The target is the PTS lactose/cellobiose transporter subunit IIA from Bacillota.

Target sequence: MNIHENAFSIILHSGNARSKTMQALQSAREQQFSEADNLLEEAEKEINVAHKVQTEMIQSNARGEEINLSILLIHAQDHLMTAMLAIDLAKEILLLHKDKVQK

Starting binder sequence: DDEEEEAEELLDAFLAVIERMLQEVPQEDEDPETREARLRKPAASALAEFREFVSPFPDSDEARRLFDRAERAVDELLEKAIKKAREKQ

Every structure and every change in binding described here is a computed prediction, and none has been checked by measurement.

Q: What do the binder edits S45->Q and E49->A together do to binding, compared with the parent (the best design so far, here the starting one)?

A: They are predicted to impair it severely. Both sit in the binder's second helix. S45 only grazes the target's G15 and N16, but E49 packs against the target's I11 and L12, forms a salt bridge with R18 and hydrogen-bonds to H79. Alanine can make neither polar bond, which makes it the likelier cause, though this variant cannot separate the edits. No reliable bound structure emerges, and the parent stays.

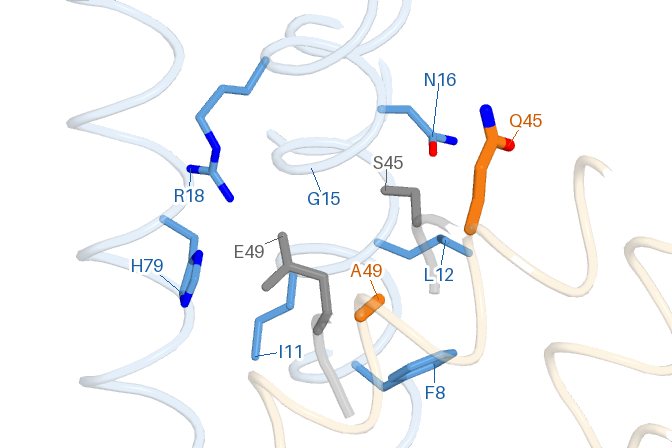
The E49->A and S45->Q edits near target residues I11, L12, G15, N16, R18 and H79, with old side chains gray, new ones orange and the target's residues blue. Dashes in these pictures mark polar contacts in a single prediction; the text goes by what most predictions agree on, which may be fewer bonds.

Q: Is S45->Y likely to be harmful to binding?

A: Yes, it is predicted to be harmful. Tyrosine replaces serine's light touch on the target's G15 and N16 with packing against G15, and the binder's I18 gains contact with the target's L12. The added packing does not account for the decline; perhaps a large, rigid ring fits poorly here. The edit is dropped.

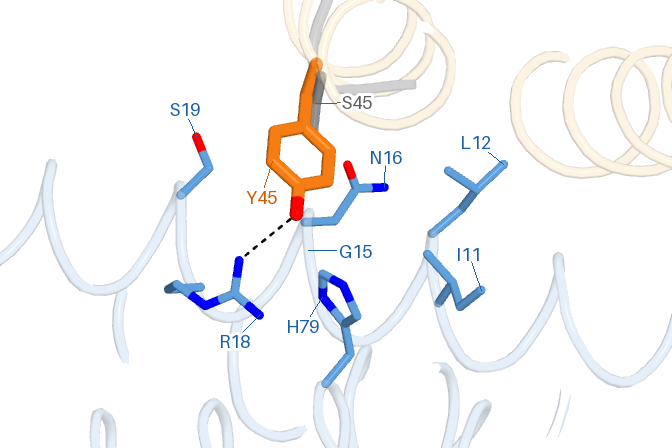
The S45->Y edit beside target residues G15, N16, R18 and S19.

Q: If the parent acquires E49->D, which way would binding move?

A: Sharply downward, by prediction, and the binder no longer has a dependable placement. Aspartate keeps the negative charge but is one carbon shorter. Glutamate's length is probably what lets it lie against the target's I11 and L12 while reaching R18 and H79. The parent keeps E49.

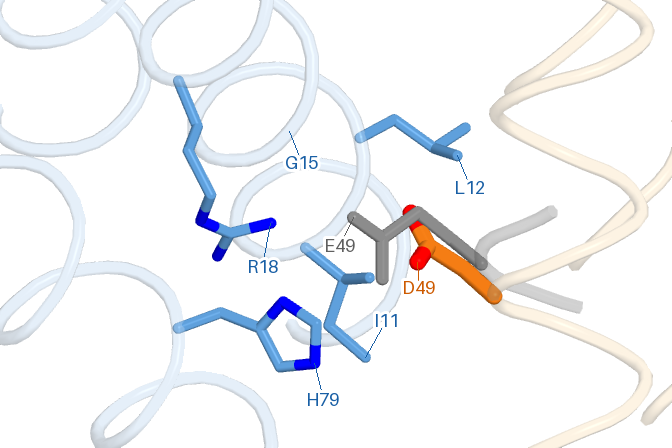
The E49->D edit with target residues I11, L12, R18 and H79.

Q: What does F14->H do to binding?

A: It is predicted to weaken binding greatly. F14, in the binder's first helix, packs against the target's F8 and L12. Histidine is also a ring, but a smaller, polar one whose nitrogens need hydrogen-bond partners that these greasy side chains cannot supply. That may be why the modelled complex becomes uncertain. The variant is set aside.

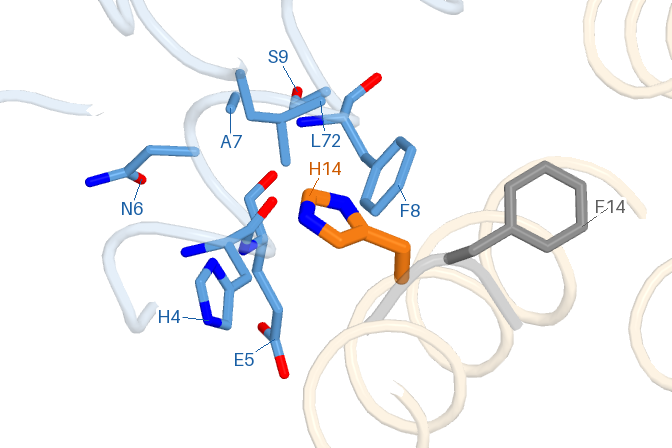
The F14->H variant laid onto the parent's pose, near target residues E5, F8, S9 and L72.

Q: Is E49->K likely to harm binding?

A: Yes, the predicted harm is large, with no trustworthy docked structure. Lysine is long enough to span the target's I11 and L12, but it would bring a positive charge toward R18, where glutamate made a salt bridge. Length without the matching charge appears insufficient, and the edit is not kept.

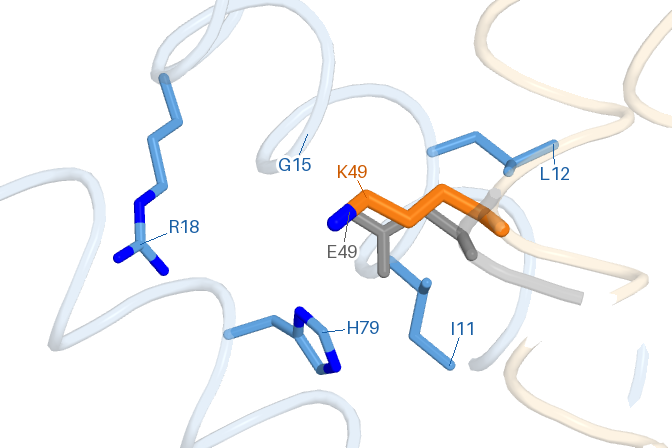
The E49->K edit with target residues I11, L12, R18 and H79.

Q: Suppose the parent takes on both E49->Y and F53->R. Where would binding go?

A: Far downward, most likely, and the model cannot settle how the chains meet. Tyrosine removes the charge that paired with the target's R18. One turn along the second helix, arginine puts a charge where F53 packed against the target's hydrophobic F8 and L72. Either could hurt, and their shares cannot be told apart. Neither is carried forward.

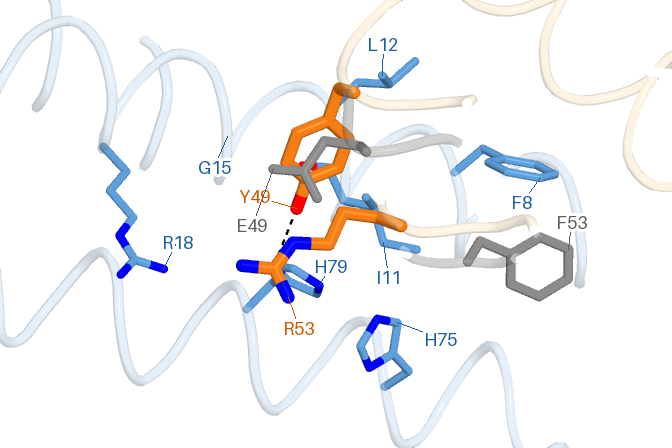
The E49->Y and F53->R edits among target residues F8, I11, L12, R18, H75 and H79.

Q: What effect does P42->Q have on binding?

A: It leaves predicted binding about the same. Proline, in the second helix, just brushes the target's N16, and so does glutamine. The new amide could hydrogen-bond in principle, but it forms no such bond with the target here. The parent is retained.

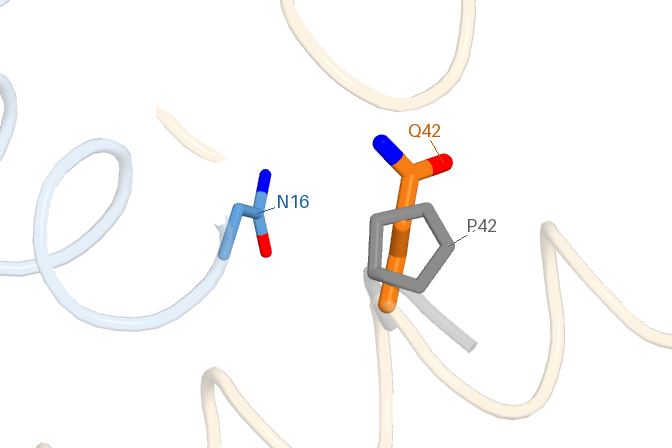
The P42->Q edit next to target residue N16.

Q: Would F14->W be expected to harm binding?

A: Yes, it is expected to do so badly, leaving no well-defined complex. Tryptophan preserves the aromatic character but may be too bulky for the space against the target's F8 and L12. Taken with the histidine result, this suggests the site is selective for both size and a nonpolar surface. F14 stays.

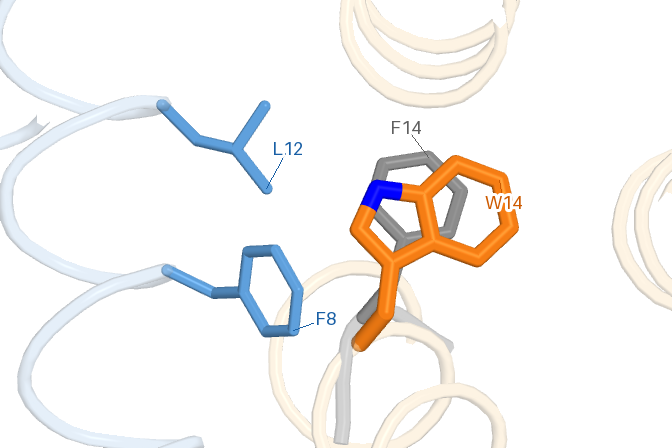
The F14->W edit with target residues F8 and L12.

Q: If the parent gains A16->V and A46->G, which direction would binding take?

A: Probably neither; the prediction stays roughly flat. In the first helix, valine packs against the target's E5, which alanine hardly reached. In the second, glycine gives up most of alanine's contact with the target's L12, while the binder's I18 picks up packing on that leucine. Gains and losses may cancel, or each may matter little. The pair is not adopted.

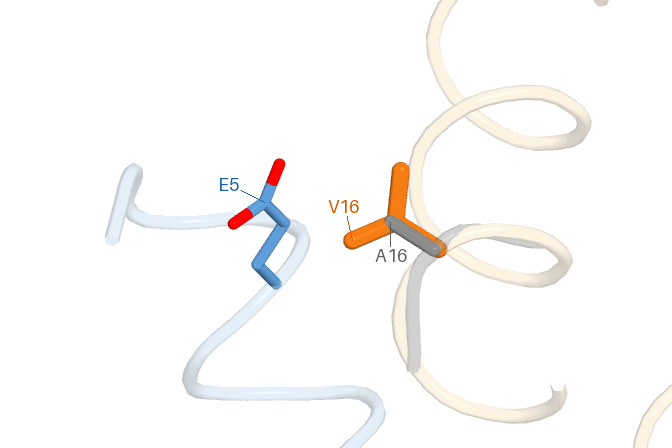
The A16->V edit beside target residue E5.

Q: What does E49->A do to binding on its own?

A: It causes a large predicted loss, and the binding arrangement becomes unreliable. A methyl group cannot replace glutamate's bonds to the target's R18 and H79, and offers less surface to I11 and L12. This edit is thus enough to explain the first variant's result, leaving the effect of S45->Q unknown. The parent is unchanged.

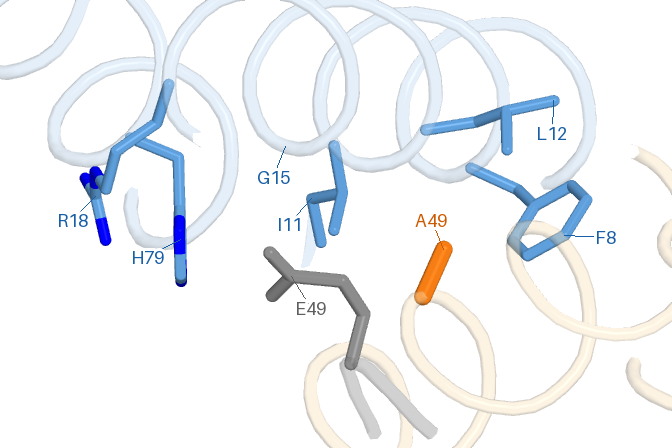
The E49->A edit with target residues I11, L12, R18 and H79.

Q: Is R20->Y likely to be detrimental?

A: Yes, it is predicted to be very damaging, with no convincing bound model. The binder's R20, in the first helix, makes only glancing contact with the target's M1 and E5, so the contacts hardly explain a loss this large. Its positive charge may complement E5 in a way that tyrosine cannot. R20 is kept.

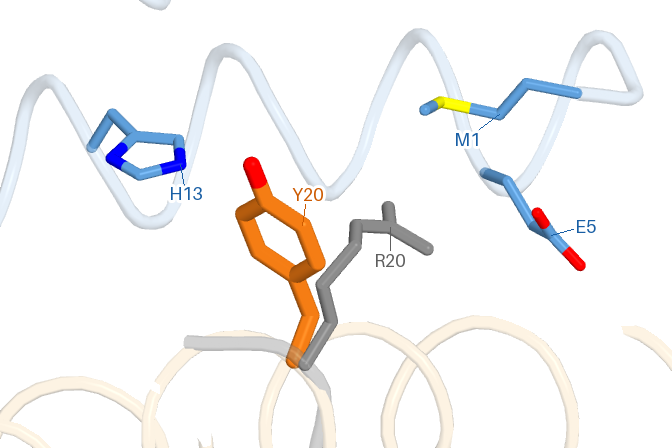
The R20->Y variant laid onto the parent's pose, near target residues M1, E5 and H13.

Q: Were the parent to acquire F53->W, how would binding shift?

A: Downward, most likely. Phenylalanine packs against the target's F8 and L72. Tryptophan keeps L72 and reaches I71 and H75, but loses F8. The larger ring seems to sit away from the hydrophobic patch around F8, and its new neighbours apparently do not compensate. The edit is discarded.

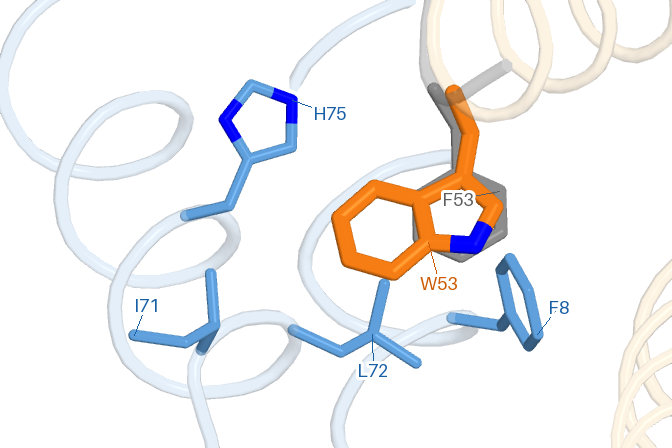
The F53->W edit among target residues F8, I71, L72 and H75.

Q: What does A13->N do to binding?

A: It strongly impairs predicted binding, and the binder's position on the target becomes doubtful. A13, in the first helix, nestles against the target's H4, E5 and F8. Such close quarters probably suit a methyl group and leave little room for a larger, polar amide. The parent keeps its alanine.

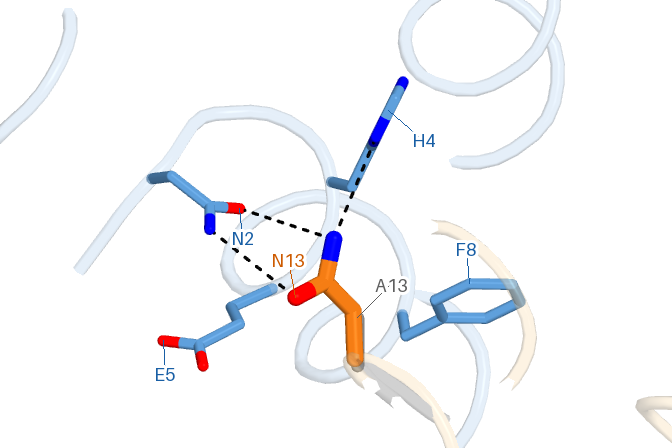
The A13->N edit with target residues N2, H4, E5 and F8.

Q: Is S45->N likely to hurt binding?

A: No, it is predicted to help. Where serine only skimmed the target's G15 and N16, asparagine hydrogen-bonds to N16 and S19, although the binder's K41 loses its hydrogen bond to the target's Q23. A compact amide that can both donate and accept hydrogen bonds seems to suit this polar stretch better than tyrosine's ring did. This variant becomes the parent.

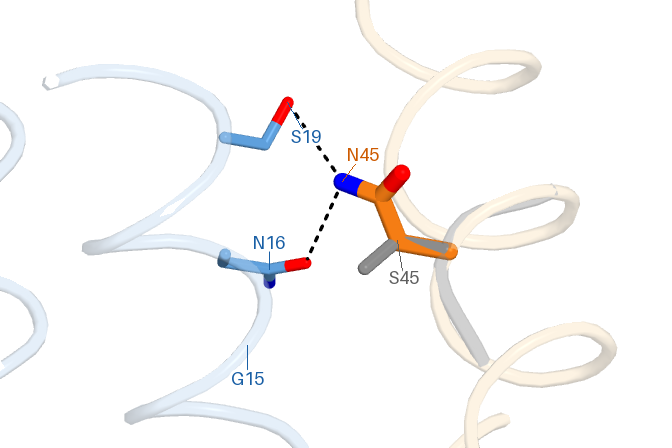
The S45->N edit with target residues G15, N16 and S19.

Q: If this parent acquires F53->V, which way would binding move?

A: Upward, according to the prediction. In this parent, F53 packs only against the target's L72, whereas valine reaches both F8 and L72. The binder's L10 also gains packing on the target's F8, and E49 on H79, while N45 loses its hydrogen bond to N16. Given the tryptophan result, a smaller hydrophobic side chain may let the helices seat more snugly. V53 joins N45 in the new parent.

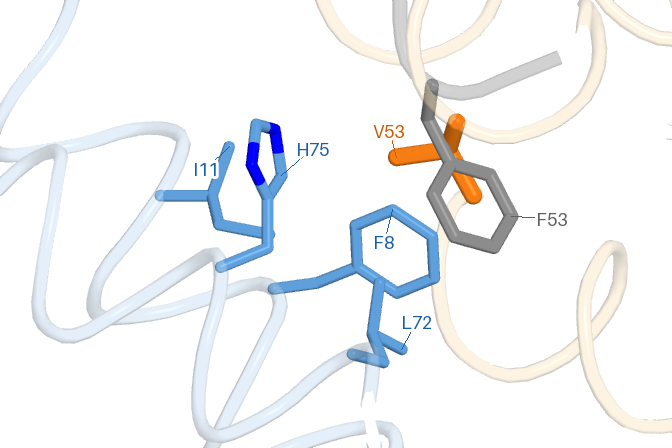
The F53->V edit among target residues F8, I11, L72 and H75.

Q: What do R38->D and P42->S together do to binding?

A: They enhance predicted binding. Both lie in the second helix. R38 had no lasting contact with the target, while aspartate forms a salt bridge with the target's K20, despite lying near the like-charged E42. Serine hydrogen-bonds to the target's N16, which proline only brushed. Elsewhere, the binder's E6 gains a hydrogen bond to the target's H4, and E49 loses its packing on H79. The new polar bonds plausibly explain the gain, but neither edit can be credited alone. Both are carried forward.

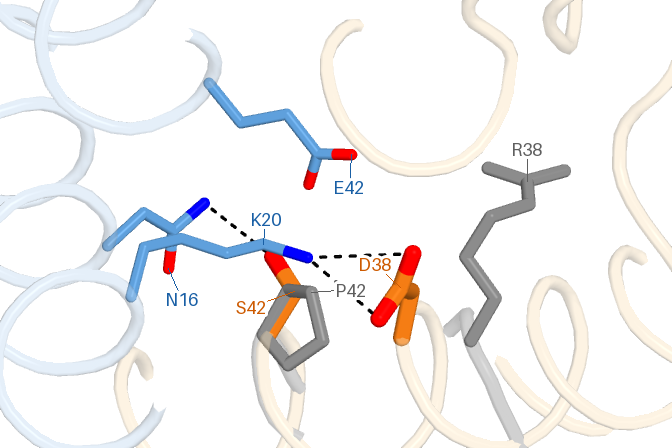
The R38->D and P42->S edits with target residues N16, K20 and E42.

Q: Is K80->R likely to be harmful to binding?

A: No, it is predicted to be about neutral. Position 80 lies in the binder's third helix, where neither lysine nor arginine keeps up any contact with the target, and the swap preserves the charge. The parent stays.

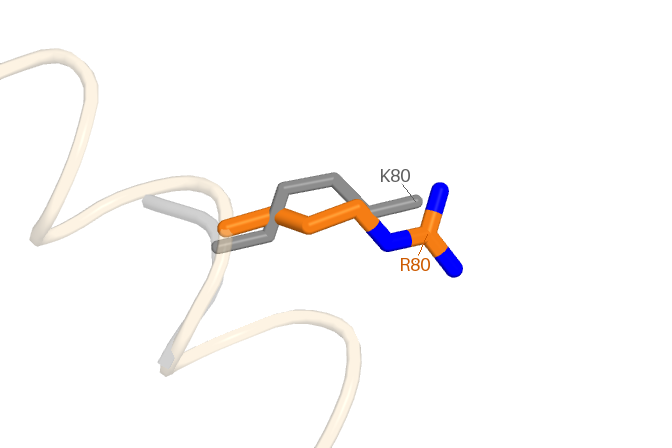
The K80->R edit, with no target residue close enough to be drawn.

The best design overall carries R38->D, P42->S, S45->N and F53->V. It is predicted to bind far better than the starting design, and its interface is modelled with confidence.

Final binder sequence: DDEEEEAEELLDAFLAVIERMLQEVPQEDEDPETREADLRKSAANALAEFREVVSPFPDSDEARRLFDRAERAVDELLEKAIKKAREKQ

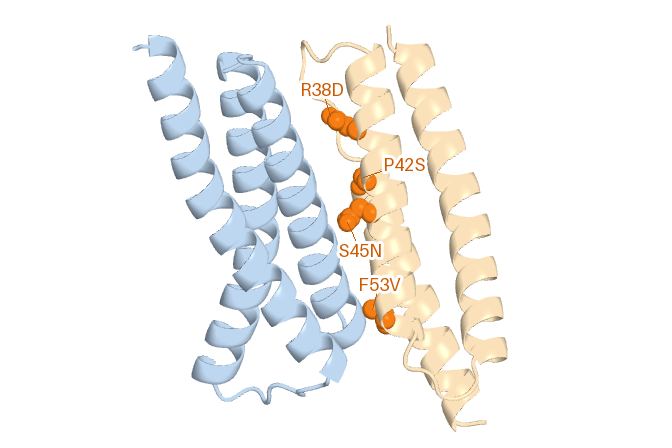
The whole final complex, with the target pale blue, the binder pale orange and the side chains that differ from the start as orange spheres.

The predictions favor a binder that covers the target's F8 and L12 with closely fitted nonpolar side chains. L10, A13, F14, V17, I18 and M21 supply these from the first helix, and A46, F50 and V53 from the second. Size matters: the models prefer alanine to asparagine at 13, phenylalanine to histidine or tryptophan at 14, and valine to either large ring at 53.

Around that core, they favor polar side chains of matching reach and charge. Glutamate at 49 is the clearest requirement, lying across the target's I11 and L12 and bonding to R18 and H79. Arginine at 20 is worth keeping, and in the final model it forms a salt bridge with the target's E5. Asparagine at 45 and the pair D38 and S42 extend the interface along the target's N16 and K20.

The changes to avoid, on these predictions, are shortening, neutralizing or reversing the charged side chain at 49, putting polar groups or extra bulk into the core, and placing tyrosine at 20 or 45.